# Shaping a nanobody against a bacterial GIY-YIG domain protein

A tryptophan in a short helix was the most distinctive residue of the binding site on this target, a bacterial GIY-YIG domain-containing protein. The site also took in a leucine-rich strand and a loop carrying acidic side chains.

The target sequence was: MKSPCVYILSSKTKVLYIGVTSDLEARLWQHKQKKIPGFTTKYDITTLVHLELLPDMMQAIAREKQLKGWVRAKKIALILEHNPHWEDLSESWYRNSIIIPRDPSTSSG

The starting nanobody (VHH) was: QVQLVESGGALVQPGGSLRLSCAASGFTVRLVKMRWYRQAPGKEREWVAGMTPGRGRTSYEDSVKGRFTISRDDARNTVYLQMNSLKPEDTAVYYCNVYSLIDYWGQGTQVTVSS

Predicted structure:
Amino acid sequence: MKSPCVYILSSKTKVLYIGVTSDLEARLWQHKQKKIPGFTTKYDITTLVHLELLPDMMQAIAREKQLKGWVRAKKIALILEHNPHWEDLSESWYRNSIIIPRDPSTSSG
Amino acid sequence: QVQLVESGGALVQPGGSLRLSCAASGFTVRLVKMRWYRQAPGKEREWVAGMTPGRGRTSYEDSVKGRFTISRDDARNTVYLQMNSLKPEDTAVYYCNVYSLIDYWGQGTQVTVSS
């Protein structure tokens, strides 16, 4: 996916990270492989729980700043609106390369 | 660039079936909420069906429950609307939609249910 977007990552204990990118698949791969030094690597924050598409990076950066200013409860409410079960939205992208093999029936690709 | 292209609209008899397709580009359909809307002549555009991100929980407008099924093919990056037991009141232009913060729409595909 090569579109500007704002995303929210979560740890198992729901520590949240808000990021912005124009290439989510590449960026998320880096987070999951712990190649981005900093907060998400330190706290193992790799679960994609929320995504917003924006027309350009200027608008995506502005949205990222807005979300970072929200209190935790408001961020959680936003996530639960479309992802009430806290699913990893990217799970199917990395199943064969990260979790070997949790479900052999999902390895068809 | 986000693009949505609907196809599969046709003239069908009452009681018939039709499958609509929405080919998406510029984003991954699994990551966002995908919806179908329809607009009959002289009426406002109305929601028909939706699918949440991820594993995709489905929801439907009451008048189409049990007759219509939204589905998604992640490998083809395509959303479908299977329409069964079609009625004349299902006649409309059908639109694929993605909402993440901004609405993106396709051009629509015409479905006509008439004897």
């Amino acid at each position: 996916m090569k579109s500007p977007c704002v995303y929210i990552l979560s740890s198992k204990t729901k520590v949240l990270y808000i990021g912005v990118t124009s290439d989510l698949e590449a960026r998320l791969w880096q987070h999951k492989q712990k190649k981005i030094p900093g907060f998400t690597t330190k706290y193992d924050i790799t679960t994609l729980v929320h995504l917003e598409l924006l027309p350009d990076m200027m608008q995506a950066i502005a949205r990222e700043k807005q979300l970072k200013g929200w209190v935790r409860a408001k961020k959680i409410a936003l996530i639960l609106e479309h992802n009430p079960h806290w699913e990893d939205l990217s799970e199917s992208w990395y199943r064969n390369s990260i979790i070997i093999p949790r479900d052999p029936s999902t390895s068809s690709g | 660039q986000v693009q949505l292209v609907e196809s599969g609209g046709a003239l069908v008899q009452p009681g018939g079936s039709l499958r609509l397709s929405c080919a998406a580009s510029g984003f991954t359909v699994r990551l966002v909420k995908m919806r179908w809307y329809r607009q009959a002549p002289g009426k406002e555009r109305e929601w028909v069906a939706g699918m949440t991100p991820g594993r995709g929980r489905t929801s439907y407008e009451d008048s189409v429950k049990g007759r219509f099924t939204i589905s998604r093919d992640d490998a083809r990056n395509t959303v479908y609307l299977q329409m069964n037991s079609l009625k004349p009141e299902d006649t409309a232009v059908y639109y694929c939609n993605v909402y993440s913060l901004i609405d993106y729409w396709g051009q629509g595909t015409q479905v006509t249910v008439s004897s």

Every structure and outcome below was computed, and none was tested in the laboratory. Residues were numbered sequentially along each chain, without an antibody numbering scheme.

In the starting model, the nanobody's first binding loop, CDR1, met that tryptophan, target Trp93, and nearby leucines. CDR2 faced the loop around target Glu87, and CDR3 followed the strand at target Leu51 to Leu53. Each round changed the current lead, meaning the best nanobody so far, and was judged against it.

## The hydrophobic faces of CDR1 and CDR3

Round 1 made p.Phe27Trp in CDR1, which was inferior by the score. The phenylalanine had rested against target Met1 and Leu53, whereas the variant could not be placed with confidence. The larger indole ring may have fitted that space poorly.

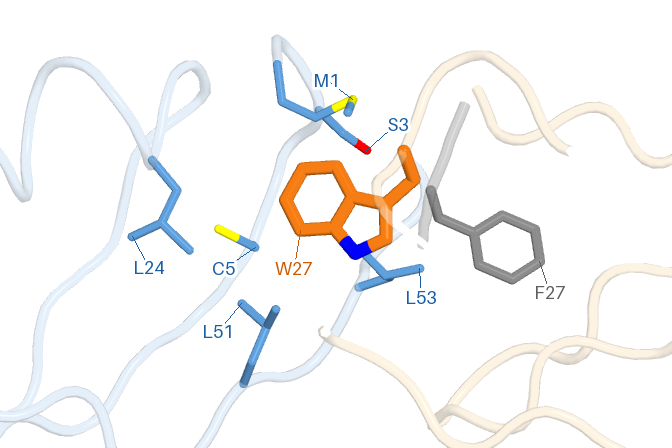
The change p.Phe27Trp, with the old side chain in gray, the new one in orange, and target residues including Met1, Leu51 and Leu53 in blue. Only one of the repeated predictions is pictured each time, with dashes for its possible hydrogen bonds; only those that persist from model to model count as bonds in the text.

Round 2 paired p.Leu31Arg in CDR1 with p.Tyr104Asp in CDR3 and scored as inferior. Leu31 had nestled among target Leu51, Leu89 and Trp93, while Tyr104 had grazed target Leu53 to Pro55. No reliable pose emerged. Burying charge against hydrocarbon is costly, a plausible problem for either change.

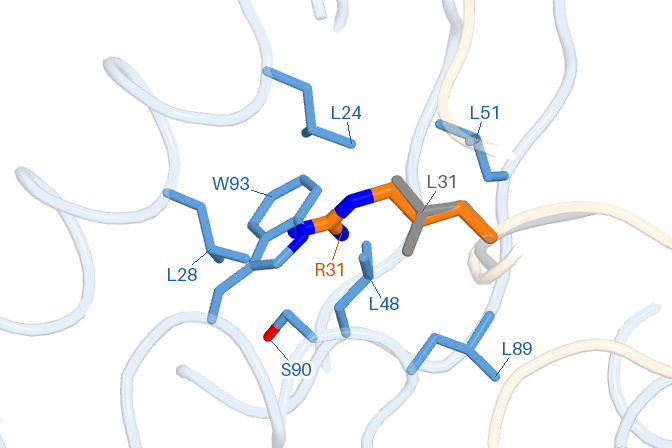
The change p.Leu31Arg laid onto the earlier pose, near target Leu51, Leu89 and Trp93.

In round 3, the CDR3 changes p.Leu101Glu and p.Tyr104Arg were inferior by the score. Leu101 had lain against target Leu54 and Arg63, and Tyr104 had made only light contact. A glutamate might in principle have paired with that arginine, but the model was too uncertain to show it. The starting design remained the current lead.

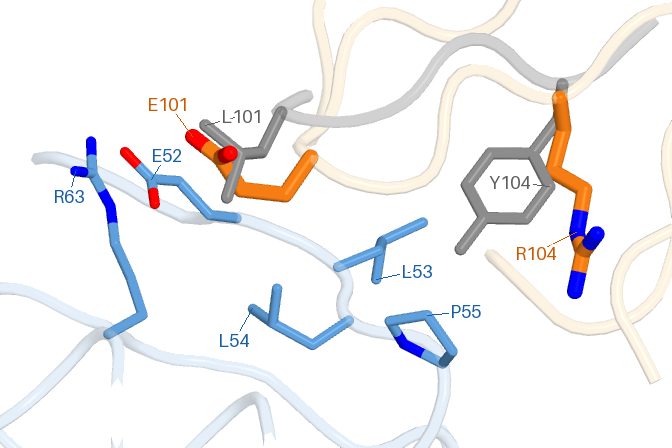
The changes p.Leu101Glu and p.Tyr104Arg beside target Glu52 to Pro55 and Arg63.

## Around target His85 and Trp93

Round 4 combined p.Arg30Ser in CDR1 with p.Arg57Glu in CDR2, and the pair was superior by the score. Arg30 had leaned on and hydrogen-bonded to target Ser92, which the serine only brushed. Glu57 kept a hydrogen bond to target His85 but gave up the arginine's packing there and its salt bridge with target Glu87.

These local losses did not explain the gain. It may have come from CDR3, where Tyr104 gained a hydrogen bond to the backbone of target Leu53 and Leu101 reached target Glu52, although Ser100 lost its packing against target Leu53. Both changes were carried forward.

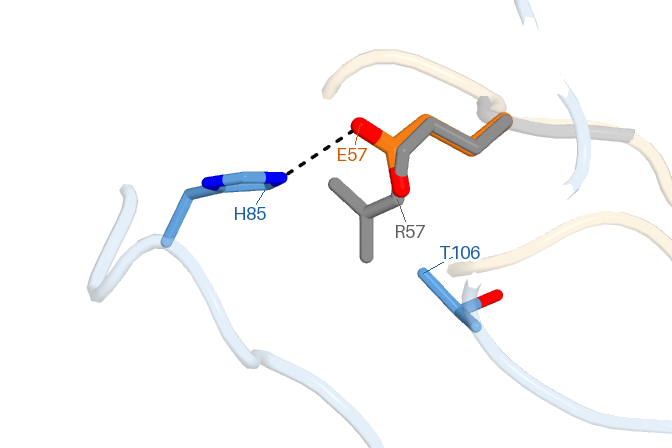
The change p.Arg57Glu near target His85 and Thr106, with the old binder laid onto the new pose.

Round 5 introduced p.Leu31Phe in CDR1 and scored as superior. In the current lead, the leucine had touched target Leu51, Leu89 and Ser90. The phenylalanine left target Leu89, kept the others, and added target Leu24, Leu28, Leu48 and Trp93. Its broad, flat ring probably filled this hydrophobic pocket more completely.

The pose also shifted. New hydrogen bonds joined the backbones of Gln1 and target Met1, Thr28 to target Glu25, and Asp74 to target Ser92. Meanwhile, Gly26 lost a hydrogen bond to target Ser3, Thr28 left target Trp93, and Val32 left target Leu53. This variant became the current lead.

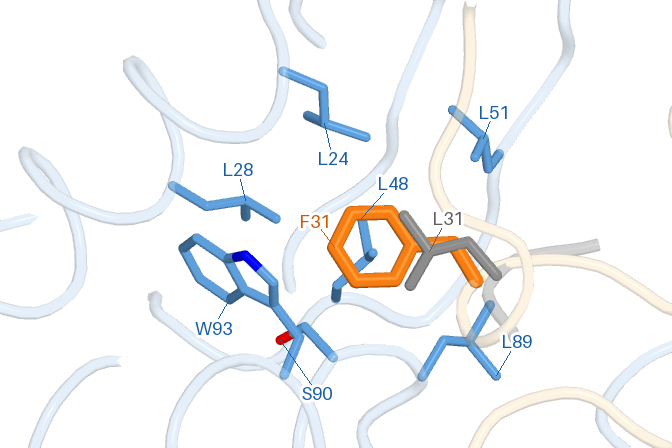
The change p.Leu31Phe among target Leu24, Leu28, Leu48, Leu51 and Trp93.

## The target strand and its neighboring pocket

In round 6, p.Val98Leu in CDR3 was far inferior by the score. Valine had scarcely reached target Leu53, and the longer leucine settled against it. However, Leu101 lost target Leu54 and Gln1 lost its backbone bond to target Met1, suggesting that the added bulk disturbed the fit elsewhere.

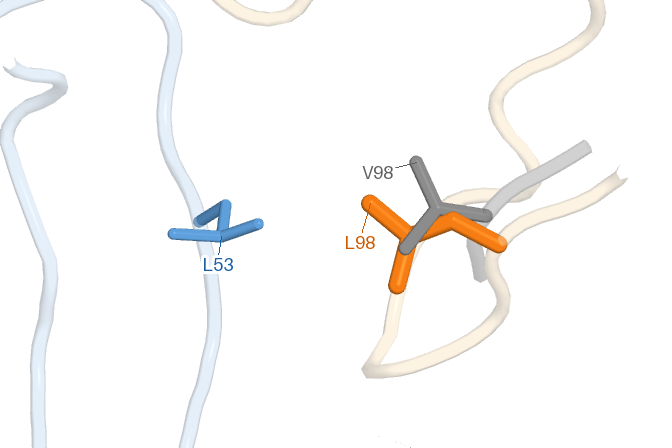
The change p.Val98Leu beside target Leu53.

Round 7 joined the reversal p.Phe31Leu to p.Leu101Ile, with a far inferior score. Ile101 retained the contacts with target Glu52, Leu54 and Arg63, but Leu31 fell short of target Leu24, Leu28 and Ser90. Loss of the ring was therefore the likelier cause, though this round did not isolate it.

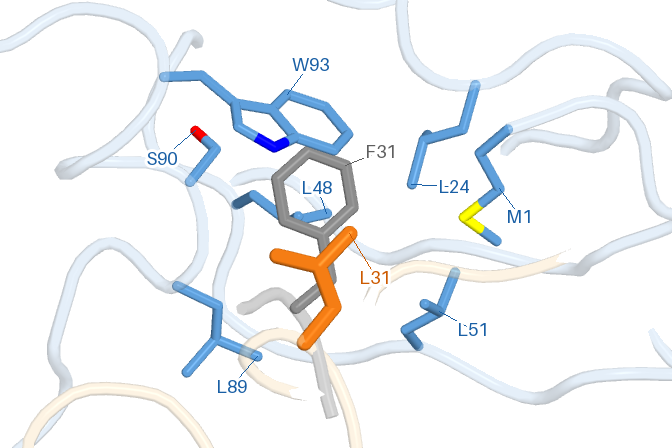
The change p.Phe31Leu with target Leu24, Leu48, Leu51 and Trp93.

Round 8 tried p.Phe31Leu with p.Leu101Gly and was also far inferior by the score. Leu31 reached only target Leu51, Leu89 and Trp93, while glycine, having no side chain, gave up the packing against target Glu52, Leu54 and Arg63. Thr28 lost its hydrogen bond to target Glu25 as well. Either change could have contributed.

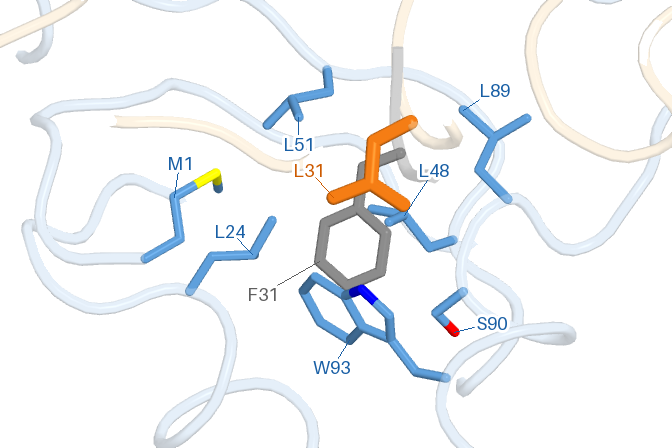
The change p.Phe31Leu with target Leu51, Leu89, Ser90 and Trp93.

Round 9 altered all three loops through p.Thr28Arg, p.Gly54Ile and p.Ser100Tyr, and scored as far inferior. Thr28 had hydrogen-bonded to target Glu25, and Ser100 to the backbone of target Leu53, while Gly54 had skimmed target Asp88, Leu89 and Ser92. The variant had no dependable placement. Each replacement was much larger, so crowding was possible at any of the sites.

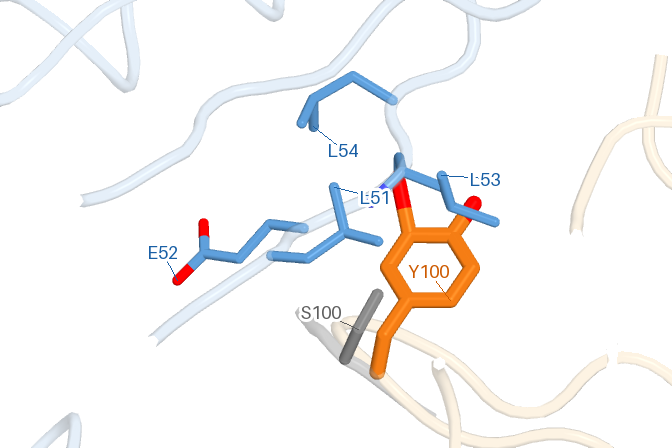
The change p.Ser100Tyr alongside target Leu51 to Leu54.

## From the target's N-terminus to the Leu89 loop

The change in round 10, p.Gly26Leu in CDR1, was inferior by the score. Glycine had shared a backbone-to-backbone hydrogen bond with target Ser3, whereas leucine made only glancing contact with target Met1 to Ser3. Framework residue Val2 also lost target Leu53. Glycine can adopt backbone angles that strain other residues, which may have enabled that bond.

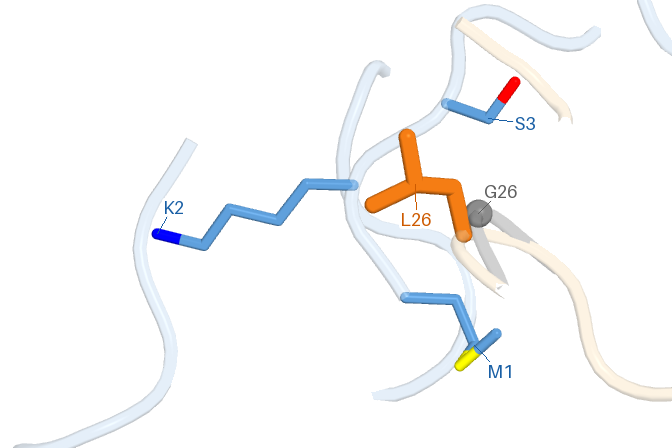
The change p.Gly26Leu near target Met1, Lys2 and Ser3.

Round 11 brought together p.Phe31Val, p.Gly54Leu and p.Arg55Tyr for a far inferior score. These removed the ring from the pocket, added bulk near target Leu89, and took away the CDR2 charge that had formed a salt bridge with target Glu87. Without a trustworthy pose, their effects could not be separated.

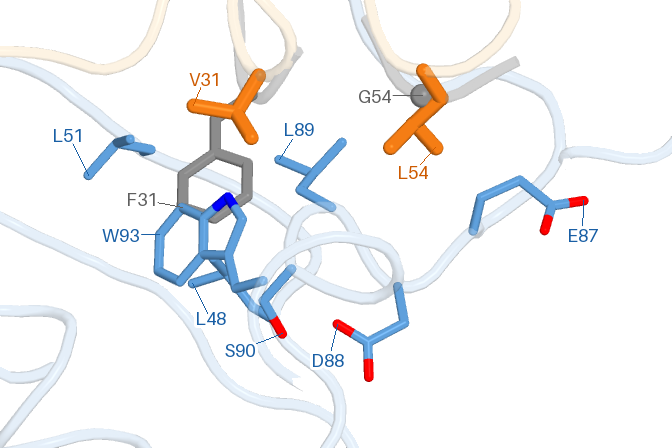
The changes p.Phe31Val and p.Gly54Leu with target Leu51, Glu87, Leu89 and Trp93.

Round 12 tested p.Phe31Ala alone, and it was far inferior by the score. Where the ring had spanned the pocket, alanine's methyl group merely grazed target Leu51, Leu89 and Trp93. Thr28 and Val32 regained their early packing, but Gly26 lost its backbone pairing with target Ser3 and Tyr99 left target His82. This single change supported the view that filling the pocket mattered.

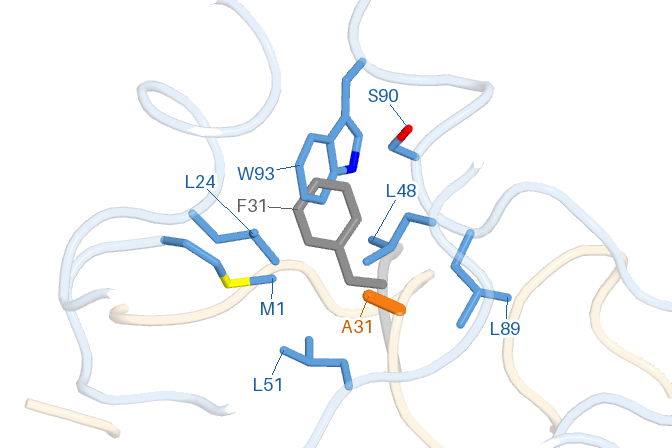
The change p.Phe31Ala among target Leu24, Leu48, Leu51, Leu89 and Trp93.

In round 13, p.Pro53Ser and p.Gly54Arg in CDR2 scored as far inferior. The nanobody's Pro53 had rested on target Leu89, with Gly54 just touching the same loop, and the new complex was modelled without confidence. Losing proline's rigid, nonpolar ring or adding a long, charged neighbor could each have spoiled this close approach.

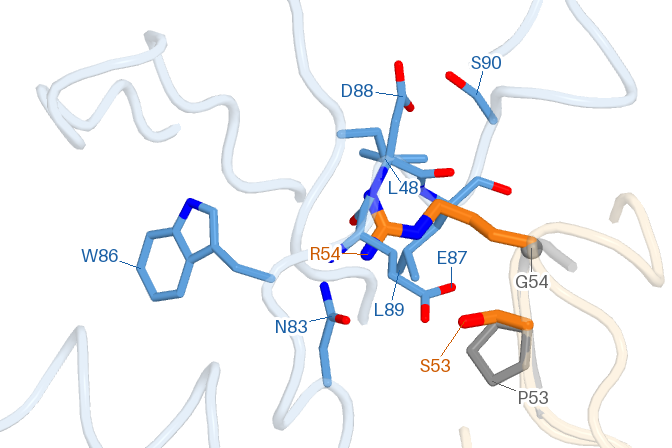
The changes p.Pro53Ser and p.Gly54Arg laid onto the earlier pose, near target Trp86 to Ser90.

Round 14 combined p.Thr28Val with p.Val98Phe and was far inferior by the score. Valine resembles threonine in shape but lacks a hydroxyl to offer target Glu25. Phenylalanine enlarged position 98 beside target Leu53, where leucine had already fared badly. Both explanations stayed tentative, since no convincing pose was found.

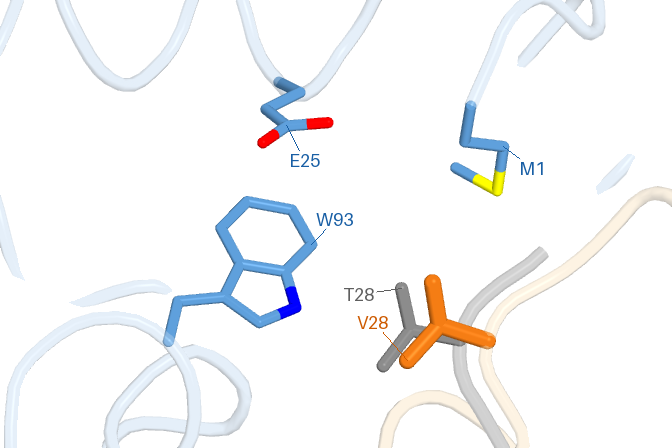
The change p.Thr28Val with target Met1, Glu25 and Trp93.

The pair in round 15, p.Gly54Pro and p.Tyr99Leu, gave a far inferior score. Gly54 had sat lightly by target Leu89, and Tyr99 in CDR3 had leaned on target His82. The variant's position was unresolved. Proline may have forced an unsuitable CDR2 backbone, or leucine may have been a poor substitute for the aromatic contact.

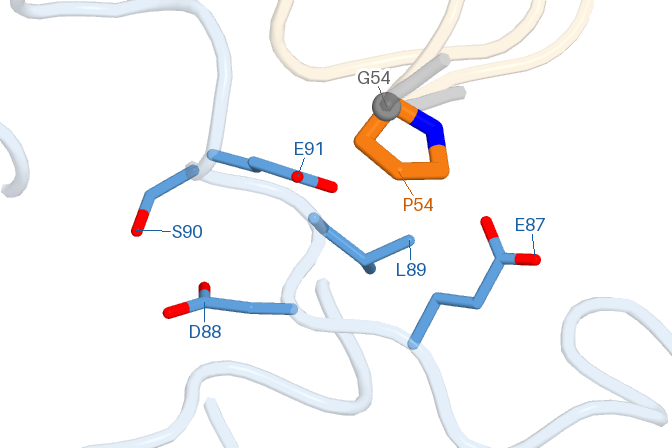
The change p.Gly54Pro beside target Glu87 to Glu91.

## The flanks at target Pro55 and Ser92

Round 16 made p.Ile102Val and p.Tyr104His in CDR3, which together were far inferior by the score. Ile102 had pressed against target Pro55, but valine held no consistent contact. His104 only brushed target Leu53, losing the tyrosine's hydrogen bond to its backbone. Although both changes were fairly conservative, the shorter side chains apparently lacked the necessary reach.

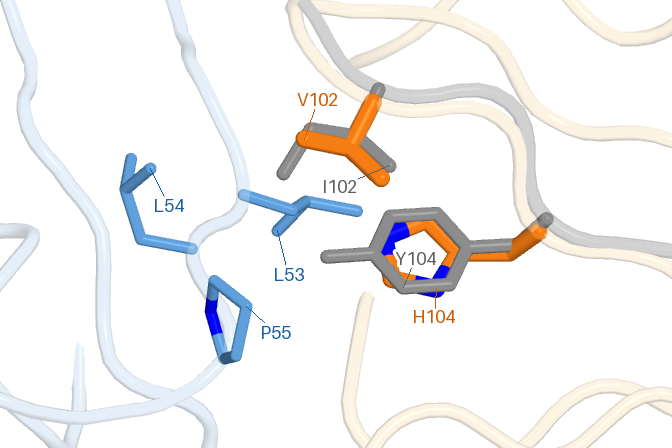
The changes p.Ile102Val and p.Tyr104His with target Leu53, Leu54 and Pro55.

Round 17 combined p.Gly54Ala, p.Leu101Gly and p.Ile102Leu, and scored as superior. Unlike the lightly touching glycine, Ala54 sat against target Leu89 and hydrogen-bonded through its backbone to target Ser92. Leu102 preserved the contact with target Pro55. Gly101 surrendered the packing against target Glu52, Leu54 and Arg63, yet neighboring Ser100 gained a hydrogen bond to the backbone of target Leu51, plus backbone pairing and packing with target Leu53.

A methyl group may have been just enough bulk for CDR2, while glycine may have let CDR3 settle along the strand. No change could be credited alone. Despite lost contacts at the nanobody's Gln1, Val32 and Asp74, all three changes entered the current lead.

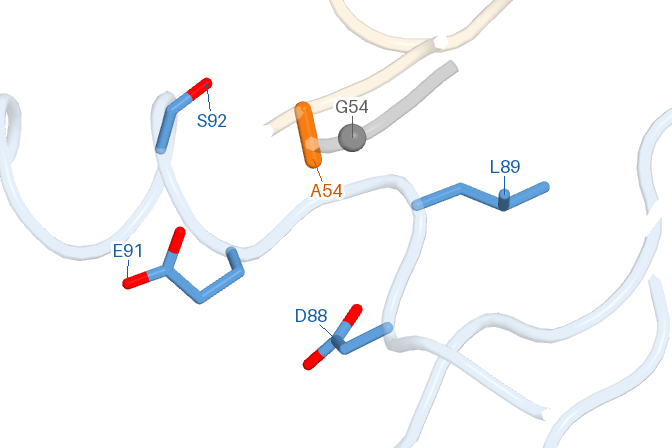
The change p.Gly54Ala with target Asp88, Leu89, Glu91 and Ser92.

In round 18, p.Phe27Trp, p.Ser30Val and p.Tyr99Lys were far inferior by the score. Phe27 had lain against target Leu53 and Tyr99 against target His82, while Ser30 had skimmed target Leu89, Ser92 and Trp93. The variant could not be reliably positioned. Tryptophan at position 27 had been unfavorable alone in the starting design, and exchanging an aromatic ring for a flexible, charged chain may have added to the cost.

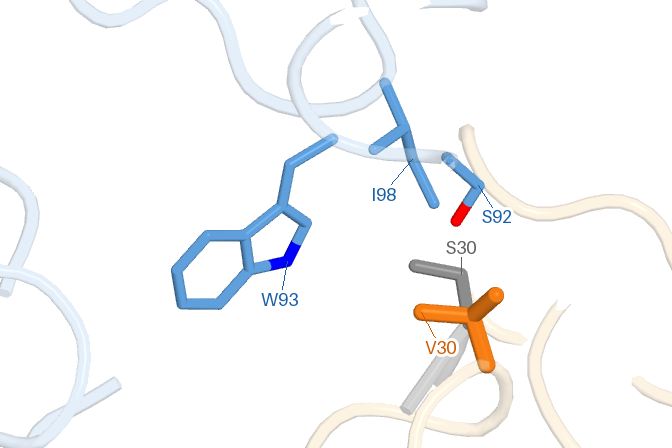
The change p.Ser30Val near target Ser92, Trp93 and Ile98.

## The whole interface

The best design was the one from round 17, far superior to the start by the score and with a confidently predicted interface. It carried p.Arg30Ser, p.Leu31Phe, p.Gly54Ala, p.Arg57Glu, p.Leu101Gly and p.Ile102Leu.

Its sequence was: QVQLVESGGALVQPGGSLRLSCAASGFTVSFVKMRWYRQAPGKEREWVAGMTPARGETSYEDSVKGRFTISRDDARNTVYLQMNSLKPEDTAVYYCNVYSGLDYWGQGTQVTVSS

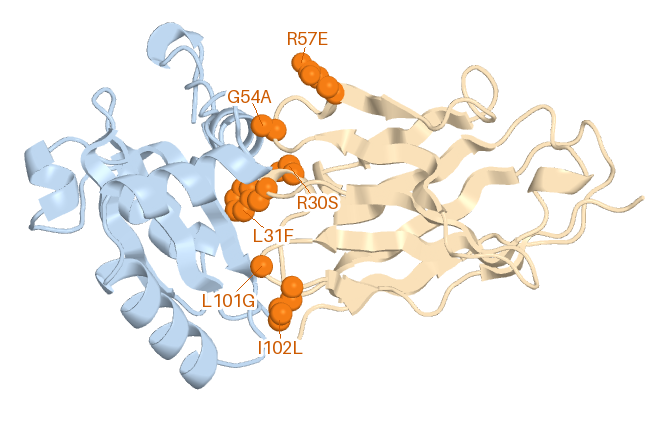
The final complex, with the target in pale blue, the nanobody in pale orange, and side chains that differ from the start as orange spheres.

The predictions most clearly favored phenylalanine at nanobody position 31, in the pocket lined by target Leu24, Leu28, Leu48, Leu51 and Trp93. Both leucine and alanine did worse in single-change comparisons. Elsewhere in CDR1, they favored Gly26 for backbone pairing with target Ser3, Phe27 against target Leu53 and, less certainly, a small hydrogen-bonding residue at 28 facing target Glu25.

In CDR2 and CDR3, the evidence came mostly from combined changes. The favored CDR2 set compact Pro53 and Ala54 against target Leu89, with a positive Arg55 by target Glu87. The favored CDR3 hydrogen-bonded to the target strand's backbone through Ser100 and Tyr104, kept aromatic Tyr99 on target His82, and reached target Pro55 with leucine or isoleucine at 102. The arginines at 30 and 57 and the side chain at 101 were dispensable in the combinations carried forward.

The predictions argued against shrinking position 31 or giving it a charge, and against enlarging positions 26, 27 or 98. They also disfavored every combination that replaced Tyr99 or Tyr104, or put anything larger than alanine at 54. Overall, they favored an aromatic anchor in the pocket, with small residues wherever the nanobody's backbone drew close to the target.